User: The target is the HMA domain of rat copper-transporting ATPase 2: ATLPLRIDGMHCKSCVLNIEGNIGQLPGVQNIHVSLENKTAQVQYDSSCITPLFLQTAIEALPPGYF

The starting binder is an antibody Fv: VH: EVQLVESGGGLVQPGGSLRLSCAASGFVLSKQSMNWVRQAPGKGLEWVGEIKSKADGSTTHYAESVKGRFTISRDDSKNSLYLQMNSLKTEDTAVYYCARGRGLYVVPEDEWDLTDPWGQGTTVTVSS VL: DIVMTQTPLSLSVTPGQPASISCKSSQSLVDDDGFSYLNWVLQKPGQSPQRLIYEVSKRDSGVPDRFSGSGSGTDFTLKISRVEAEDVGVYYCMQDYSRWTFGQGTKLEIK

Where do they meet?

Model: Heavy CDR-H3 runs along a target strand, with heavy Y105, V107 and E109 making backbone hydrogen bonds to target D8, R6 and P4. Heavy L104 and V106 reach between that strand and the helix carrying target I59, while light F35 rests against target H11 in a loop. Numbering is sequential along each chain, not by an antibody scheme. All structures and binding effects here are predicted, not measured.

User: Taking the best design so far as the parent in each round, what does heavy W112F do?

Model: It is level with the parent by the score and is not kept. Both rings lie against target R6, so this CDR-H3 contact does not seem to need tryptophan's full size.

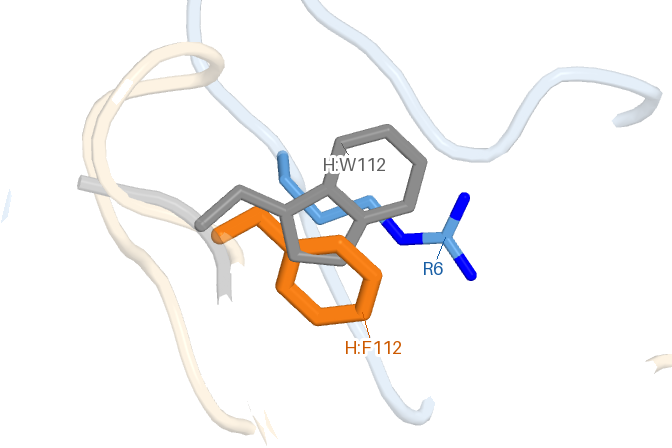
Heavy W112F beside target R6, with the old side chain gray, the new one orange and the target blue. These views use one predicted model apiece and draw its polar contacts as dashes; a bond that most other predictions lack is treated as absent in the text.

User: What about heavy K31R, in CDR-H1?

Model: The mutation is computed to be neutral. Lysine only grazes target E60, whereas arginine packs against it and forms a salt bridge, yet the closer pairing brings no predicted advantage.

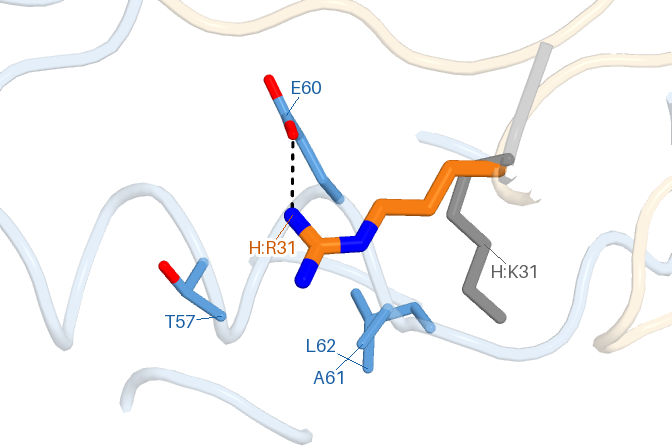
Heavy K31R with target T57, E60, A61 and L62.

User: And heavy W112Q?

Model: This is inferior by the score. Tryptophan covers target R6, but the glutamine variant cannot be placed reliably. Since phenylalanine is tolerated, an aromatic face against the arginine probably matters.

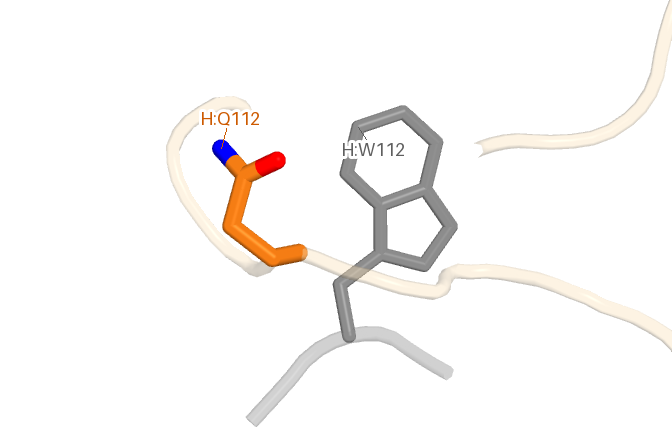
Heavy W112Q, with the old binder laid onto the new pose and no target residue close enough to draw.

User: What happens with heavy V106R?

Model: It is computed to be strongly unfavorable. Valine nestles among target L5, I7, Q56, I59 and E60. The variant has no dependable pose, but a long, charged side chain plausibly suits this largely nonpolar hollow poorly.

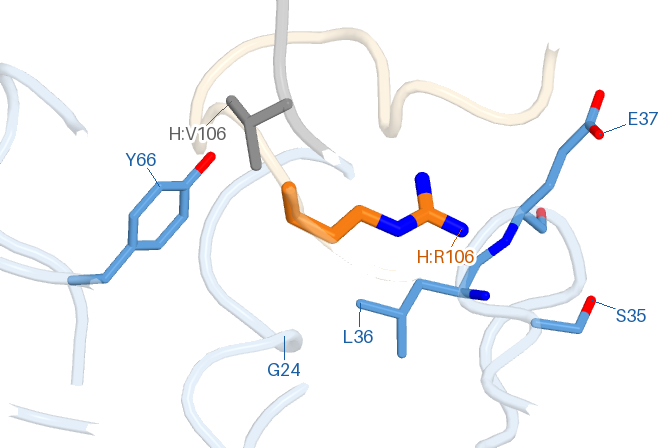
Heavy V106R, with the old binder laid onto the new pose, near target S35, L36 and E37.

User: How do heavy V107A and light D31N fare together?

Model: They tie with the parent by the score. Alanine retains valine's hydrogen bond to target R6, which uses only backbone atoms. In CDR-L1, light residue 31 just brushes target H11 whether charged or neutral.

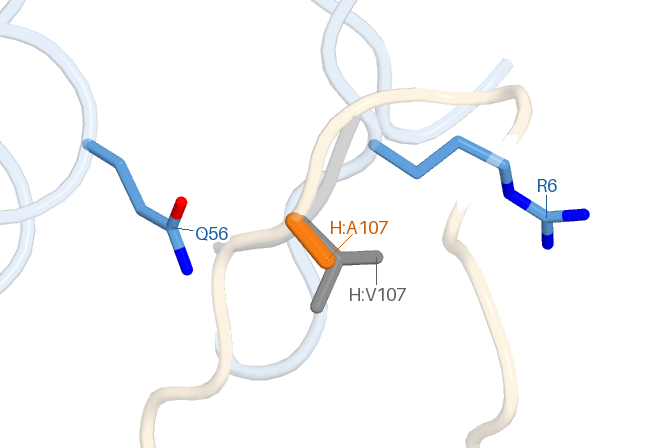
Heavy V107A with target R6 and Q56.

User: And heavy V106L?

Model: Leucine is inferior by the score. Its placement is uncertain, unlike valine's seat between the target's strand and helix. Being hydrophobic is apparently not enough, and the site may need valine's compact shape.

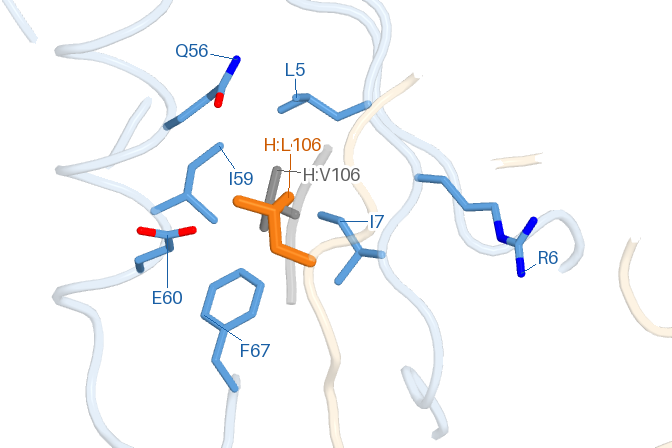
Heavy V106L among target L5, I7, Q56, I59 and E60.

User: What does light S61N do in CDR-L2?

Model: Its computed effect is neutral. Serine has no lasting contact, while asparagine hydrogen-bonds to target R6. Other contacts shift too, and losing the salt bridge from light E55 to target K39 may offset the gains.

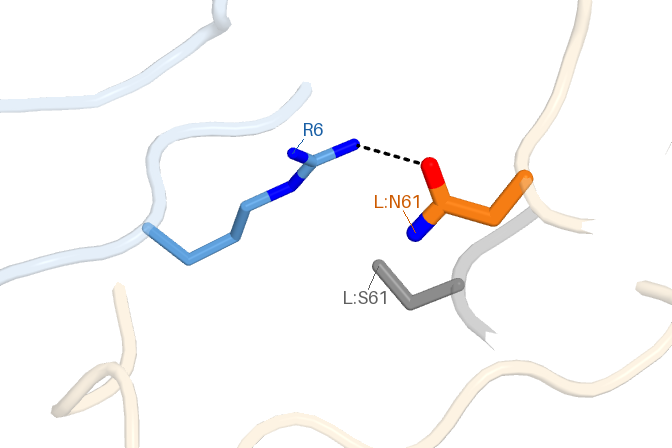
Light S61N beside target R6.

User: What about heavy L104W and V107A with light Y37F?

Model: The set is about even by the score, so the parent stays. Heavy L104 touches target I7, I59 and F67; tryptophan extends to target G9, M10, I19 and Y66 and hydrogen-bonds to the helix backbone. Heavy A107 keeps its backbone bond, and light F37 settles onto target H11, which tyrosine only skims. The added contacts do not explain the flat result.

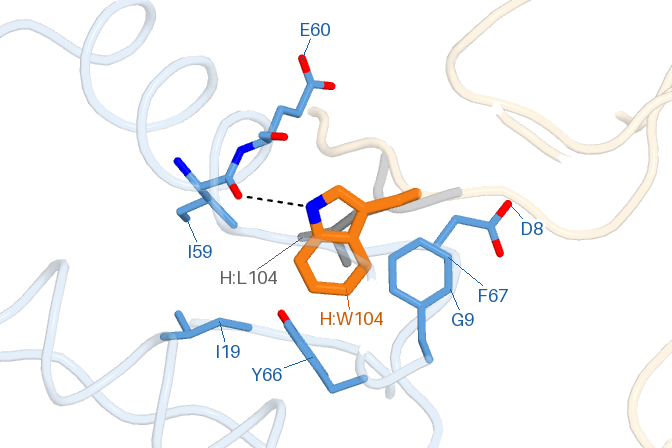
Heavy L104W with target G9, I19, I59, E60, Y66 and F67.

User: And heavy G103V and V106Y with light Y54W?

Model: That combination is far inferior by the score, with no trustworthy pose. In the parent, heavy G103 skims target D8 and G9, heavy V106 fills its hollow, and light Y54, in the framework, hydrogen-bonds to target R6. Crowding by heavy Y106 would fit the earlier rounds, but no single mutation is isolated.

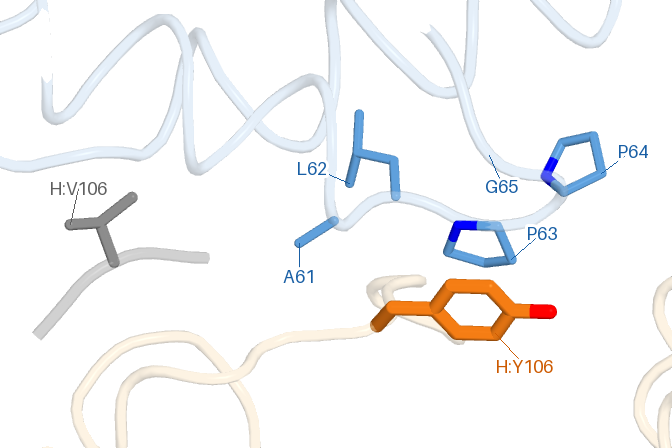
Heavy V106Y, with the old binder laid onto the new pose, near target A61 through G65.

User: How does light F35N do?

Model: It is computed to be unfavorable. The CDR-L1 phenylalanine leans on target H11, and with asparagine the binding arrangement becomes uncertain. A small amide probably cannot replace a broad ring against the histidine.

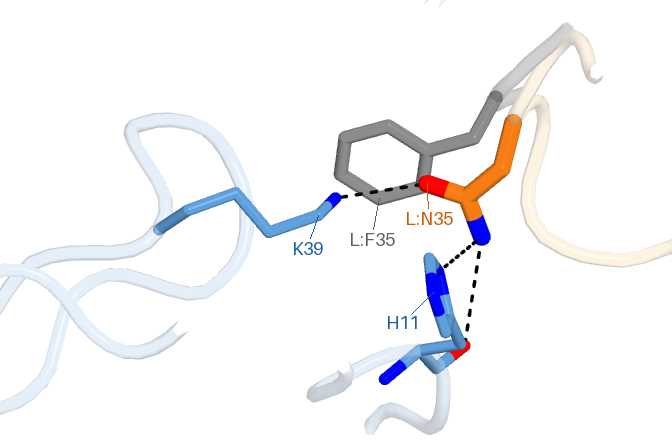
Light F35N, with the old binder laid onto the new pose, near target H11 and K39.

User: What about heavy Y105G, V107A and W112Y?

Model: Together they are computed to be strongly unfavorable. The original residues pair with the target strand and cover target D8 and R6; their replacements cannot be located with confidence. Glycine may make CDR-H3 too flexible to hold that pairing, though the three effects cannot be separated.

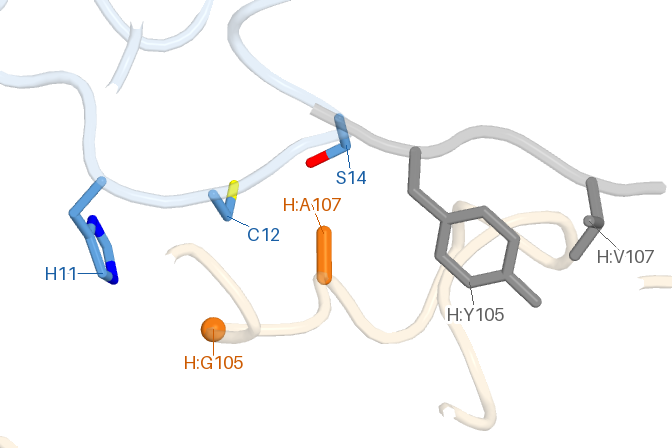
Heavy Y105G and V107A, with the old binder laid onto the new pose, near target H11, C12 and S14.

User: And heavy P108Y with E109Q?

Model: The pair is inferior by the score. In the parent, heavy P108 rests on target Q56 and heavy E109 pairs with target P4. The variant has no reliable pose. Losing proline's rigidity, adding bulk or removing the charge could each unsettle this end of the loop.

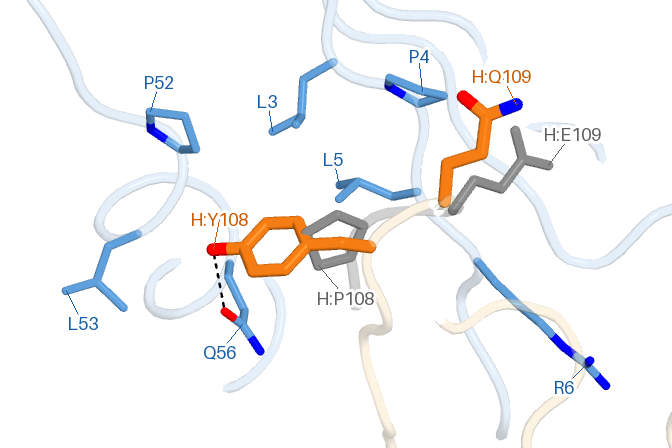
Heavy P108Y and E109Q with target P4, L5, R6 and Q56.

User: What does heavy L104W do alone?

Model: It is slightly superior by the score and becomes the parent. Tryptophan keeps leucine's contacts with target I7 and I59, trades target F67 for G9, M10 and E60, and hydrogen-bonds to the target backbone at E60 and L62. Heavy G103 also gains a backbone bond to target G9. A large ring with a hydrogen-bond donor seems to suit this spot, though no benefit shows when heavy V107A and light Y37F accompany it.

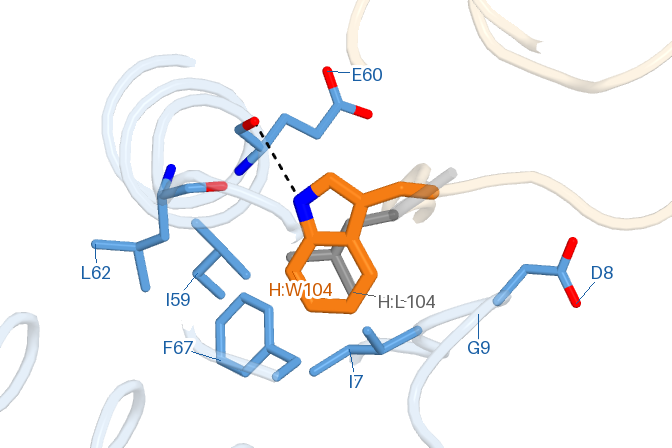
Heavy L104W with target I7, G9, I59, E60 and L62.

User: How about heavy D56Y with light Y37F?

Model: The pair is computed to be neutral and is not carried forward. In CDR-H2, tyrosine reaches target Y66 and F67, where aspartate has no steady partner. Light F37 packs against target H11 and Y66. Again, more contact does not ensure a predicted gain.

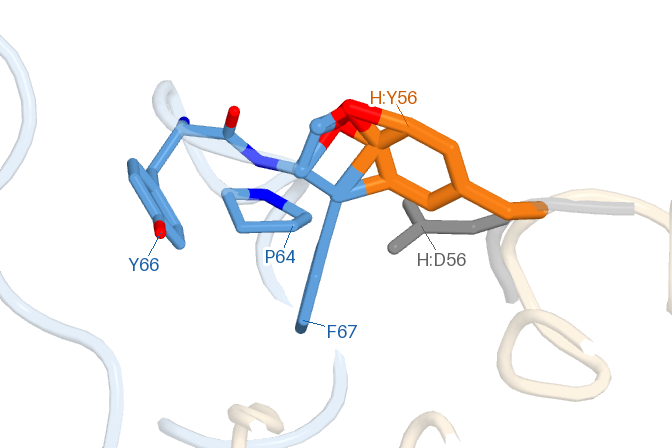
Heavy D56Y with target P64, Y66 and F67.

User: And heavy R102H?

Model: By the score, little changes. Neither side chain holds a steady target contact in this comparison, which may explain why this CDR-H3 position tolerates the swap.

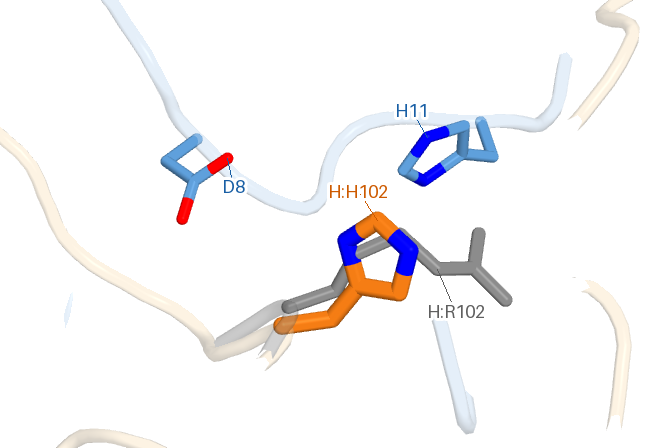
Heavy R102H with target D8 and H11.

User: What about heavy V107A by itself?

Model: It matches the parent by the score, so valine stays. The backbone bond to target R6 persists while nearby contacts reshuffle, suggesting that the main chain does most of the work here.

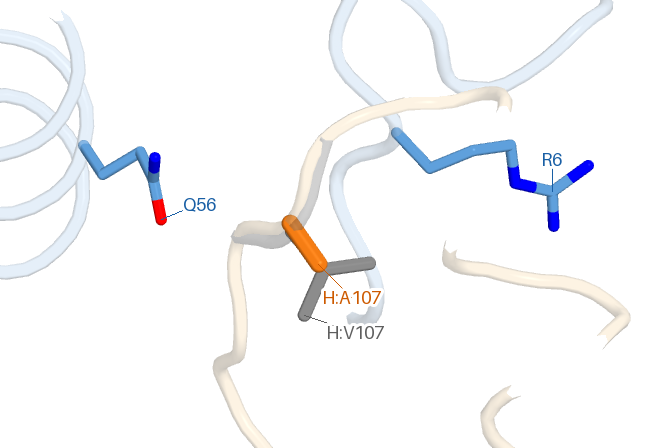
Heavy V107A beside target R6 and Q56.

User: And heavy Y105I?

Model: This is computed to be neutral. Isoleucine gives up tyrosine's packing against target D8 but preserves the backbone bond to it, so the ring appears dispensable.

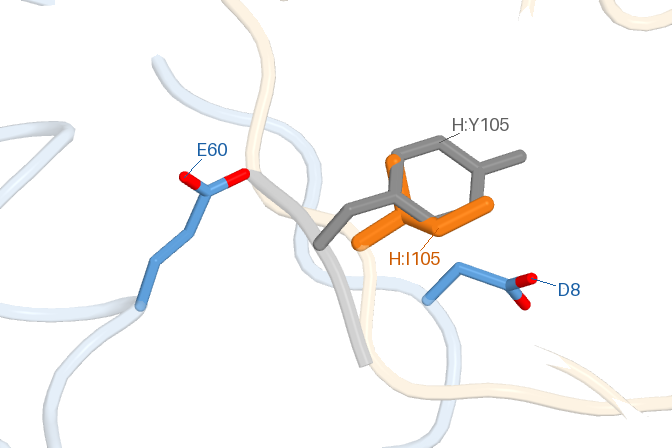
Heavy Y105I with target D8 and E60.

User: What happens with heavy W112Y plus light D31N and Y37F?

Model: The set is far superior by the score and becomes the parent. Heavy Y112 lies against target R6 and D8, as tryptophan does, and adds a hydrogen bond to D8, whose carboxylate suits a hydroxyl donor. Both light positions previously only graze target H11. Now light N31 hydrogen-bonds to its backbone, light F37 packs against it, and both touch target F67. Light E55 also gains a hydrogen bond to target H11.

Each mutation appears earlier in a neutral or unfavorable set, so they may depend on one another or on heavy W104. None can be credited alone.

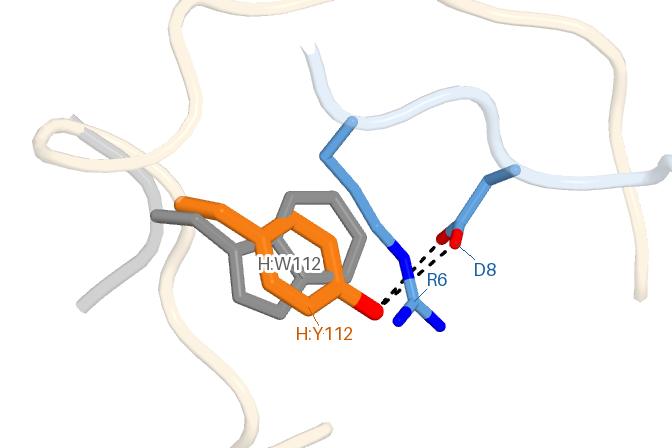
Heavy W112Y with target R6 and D8.

User: And heavy Q32F with D56Y?

Model: They are computed to be slightly favorable, and both are kept. Heavy residue 32, in CDR-H1, has no stable target contact before or after. Heavy D56 hardly reaches target Y66, whereas tyrosine lies against target P64. Aromatic rings often pack well on proline, but an indirect contribution from heavy F32 is also possible.

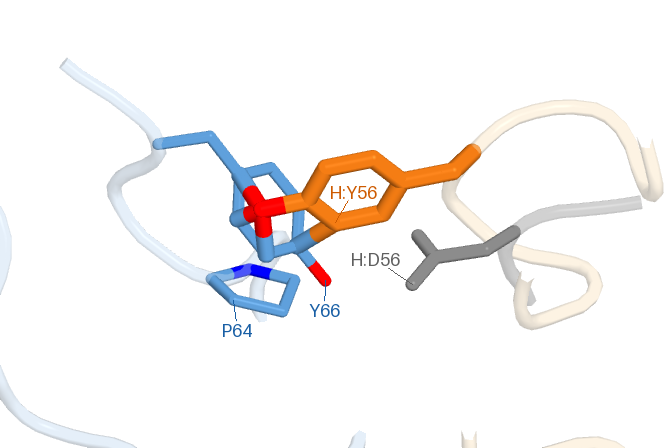
Heavy D56Y with target P64 and Y66.

User: Which design is best overall?

Model: It carries heavy Q32F, D56Y, L104W and W112Y with light D31N and Y37F: VH: EVQLVESGGGLVQPGGSLRLSCAASGFVLSKFSMNWVRQAPGKGLEWVGEIKSKAYGSTTHYAESVKGRFTISRDDSKNSLYLQMNSLKTEDTAVYYCARGRGWYVVPEDEYDLTDPWGQGTTVTVSS VL: DIVMTQTPLSLSVTPGQPASISCKSSQSLVNDDGFSFLNWVLQKPGQSPQRLIYEVSKRDSGVPDRFSGSGSGTDFTLKISRVEAEDVGVYYCMQDYSRWTFGQGTKLEIK

It is far superior to the start by the score, and its interface is predicted with moderate confidence.

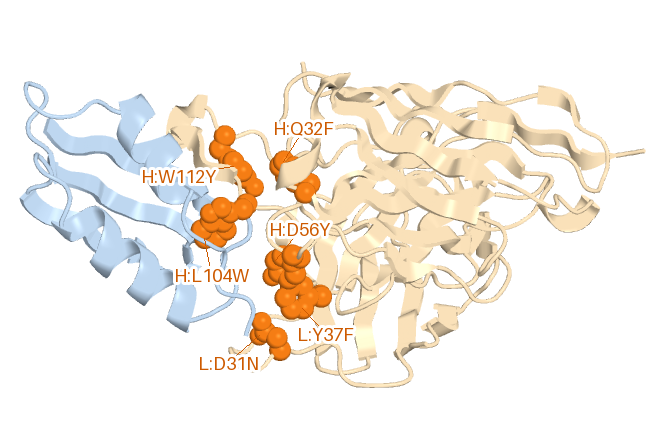
The whole final complex, with the target pale blue, the binder pale orange and side chains that differ from the start as orange spheres.

User: What does this target want from a binder?

Model: The predictions favor a CDR-H3 whose backbone pairs with the target strand from P4 to D8 through heavy residues 105, 107 and 109. Isoleucine at heavy 105 and alanine at heavy 107 are tolerated. Between strand and helix, they favor compact valine at heavy 106 and, slightly, tryptophan at heavy 104. Heavy 112 appears to need an aromatic ring against target R6. The largest predicted gain combines tyrosine there with light N31 and F37, which join light F35 around target H11. Heavy Y56 against target P64, together with heavy F32, adds a little.

The predictions argue against larger side chains at heavy 106 and amides in place of the rings at heavy 112 or light 35. Less directly, they caution against glycine at heavy 105 and replacing heavy P108 and E109 together. Extra polar contacts at the rim, as from heavy R31 or light N61, bring no computed benefit on their own.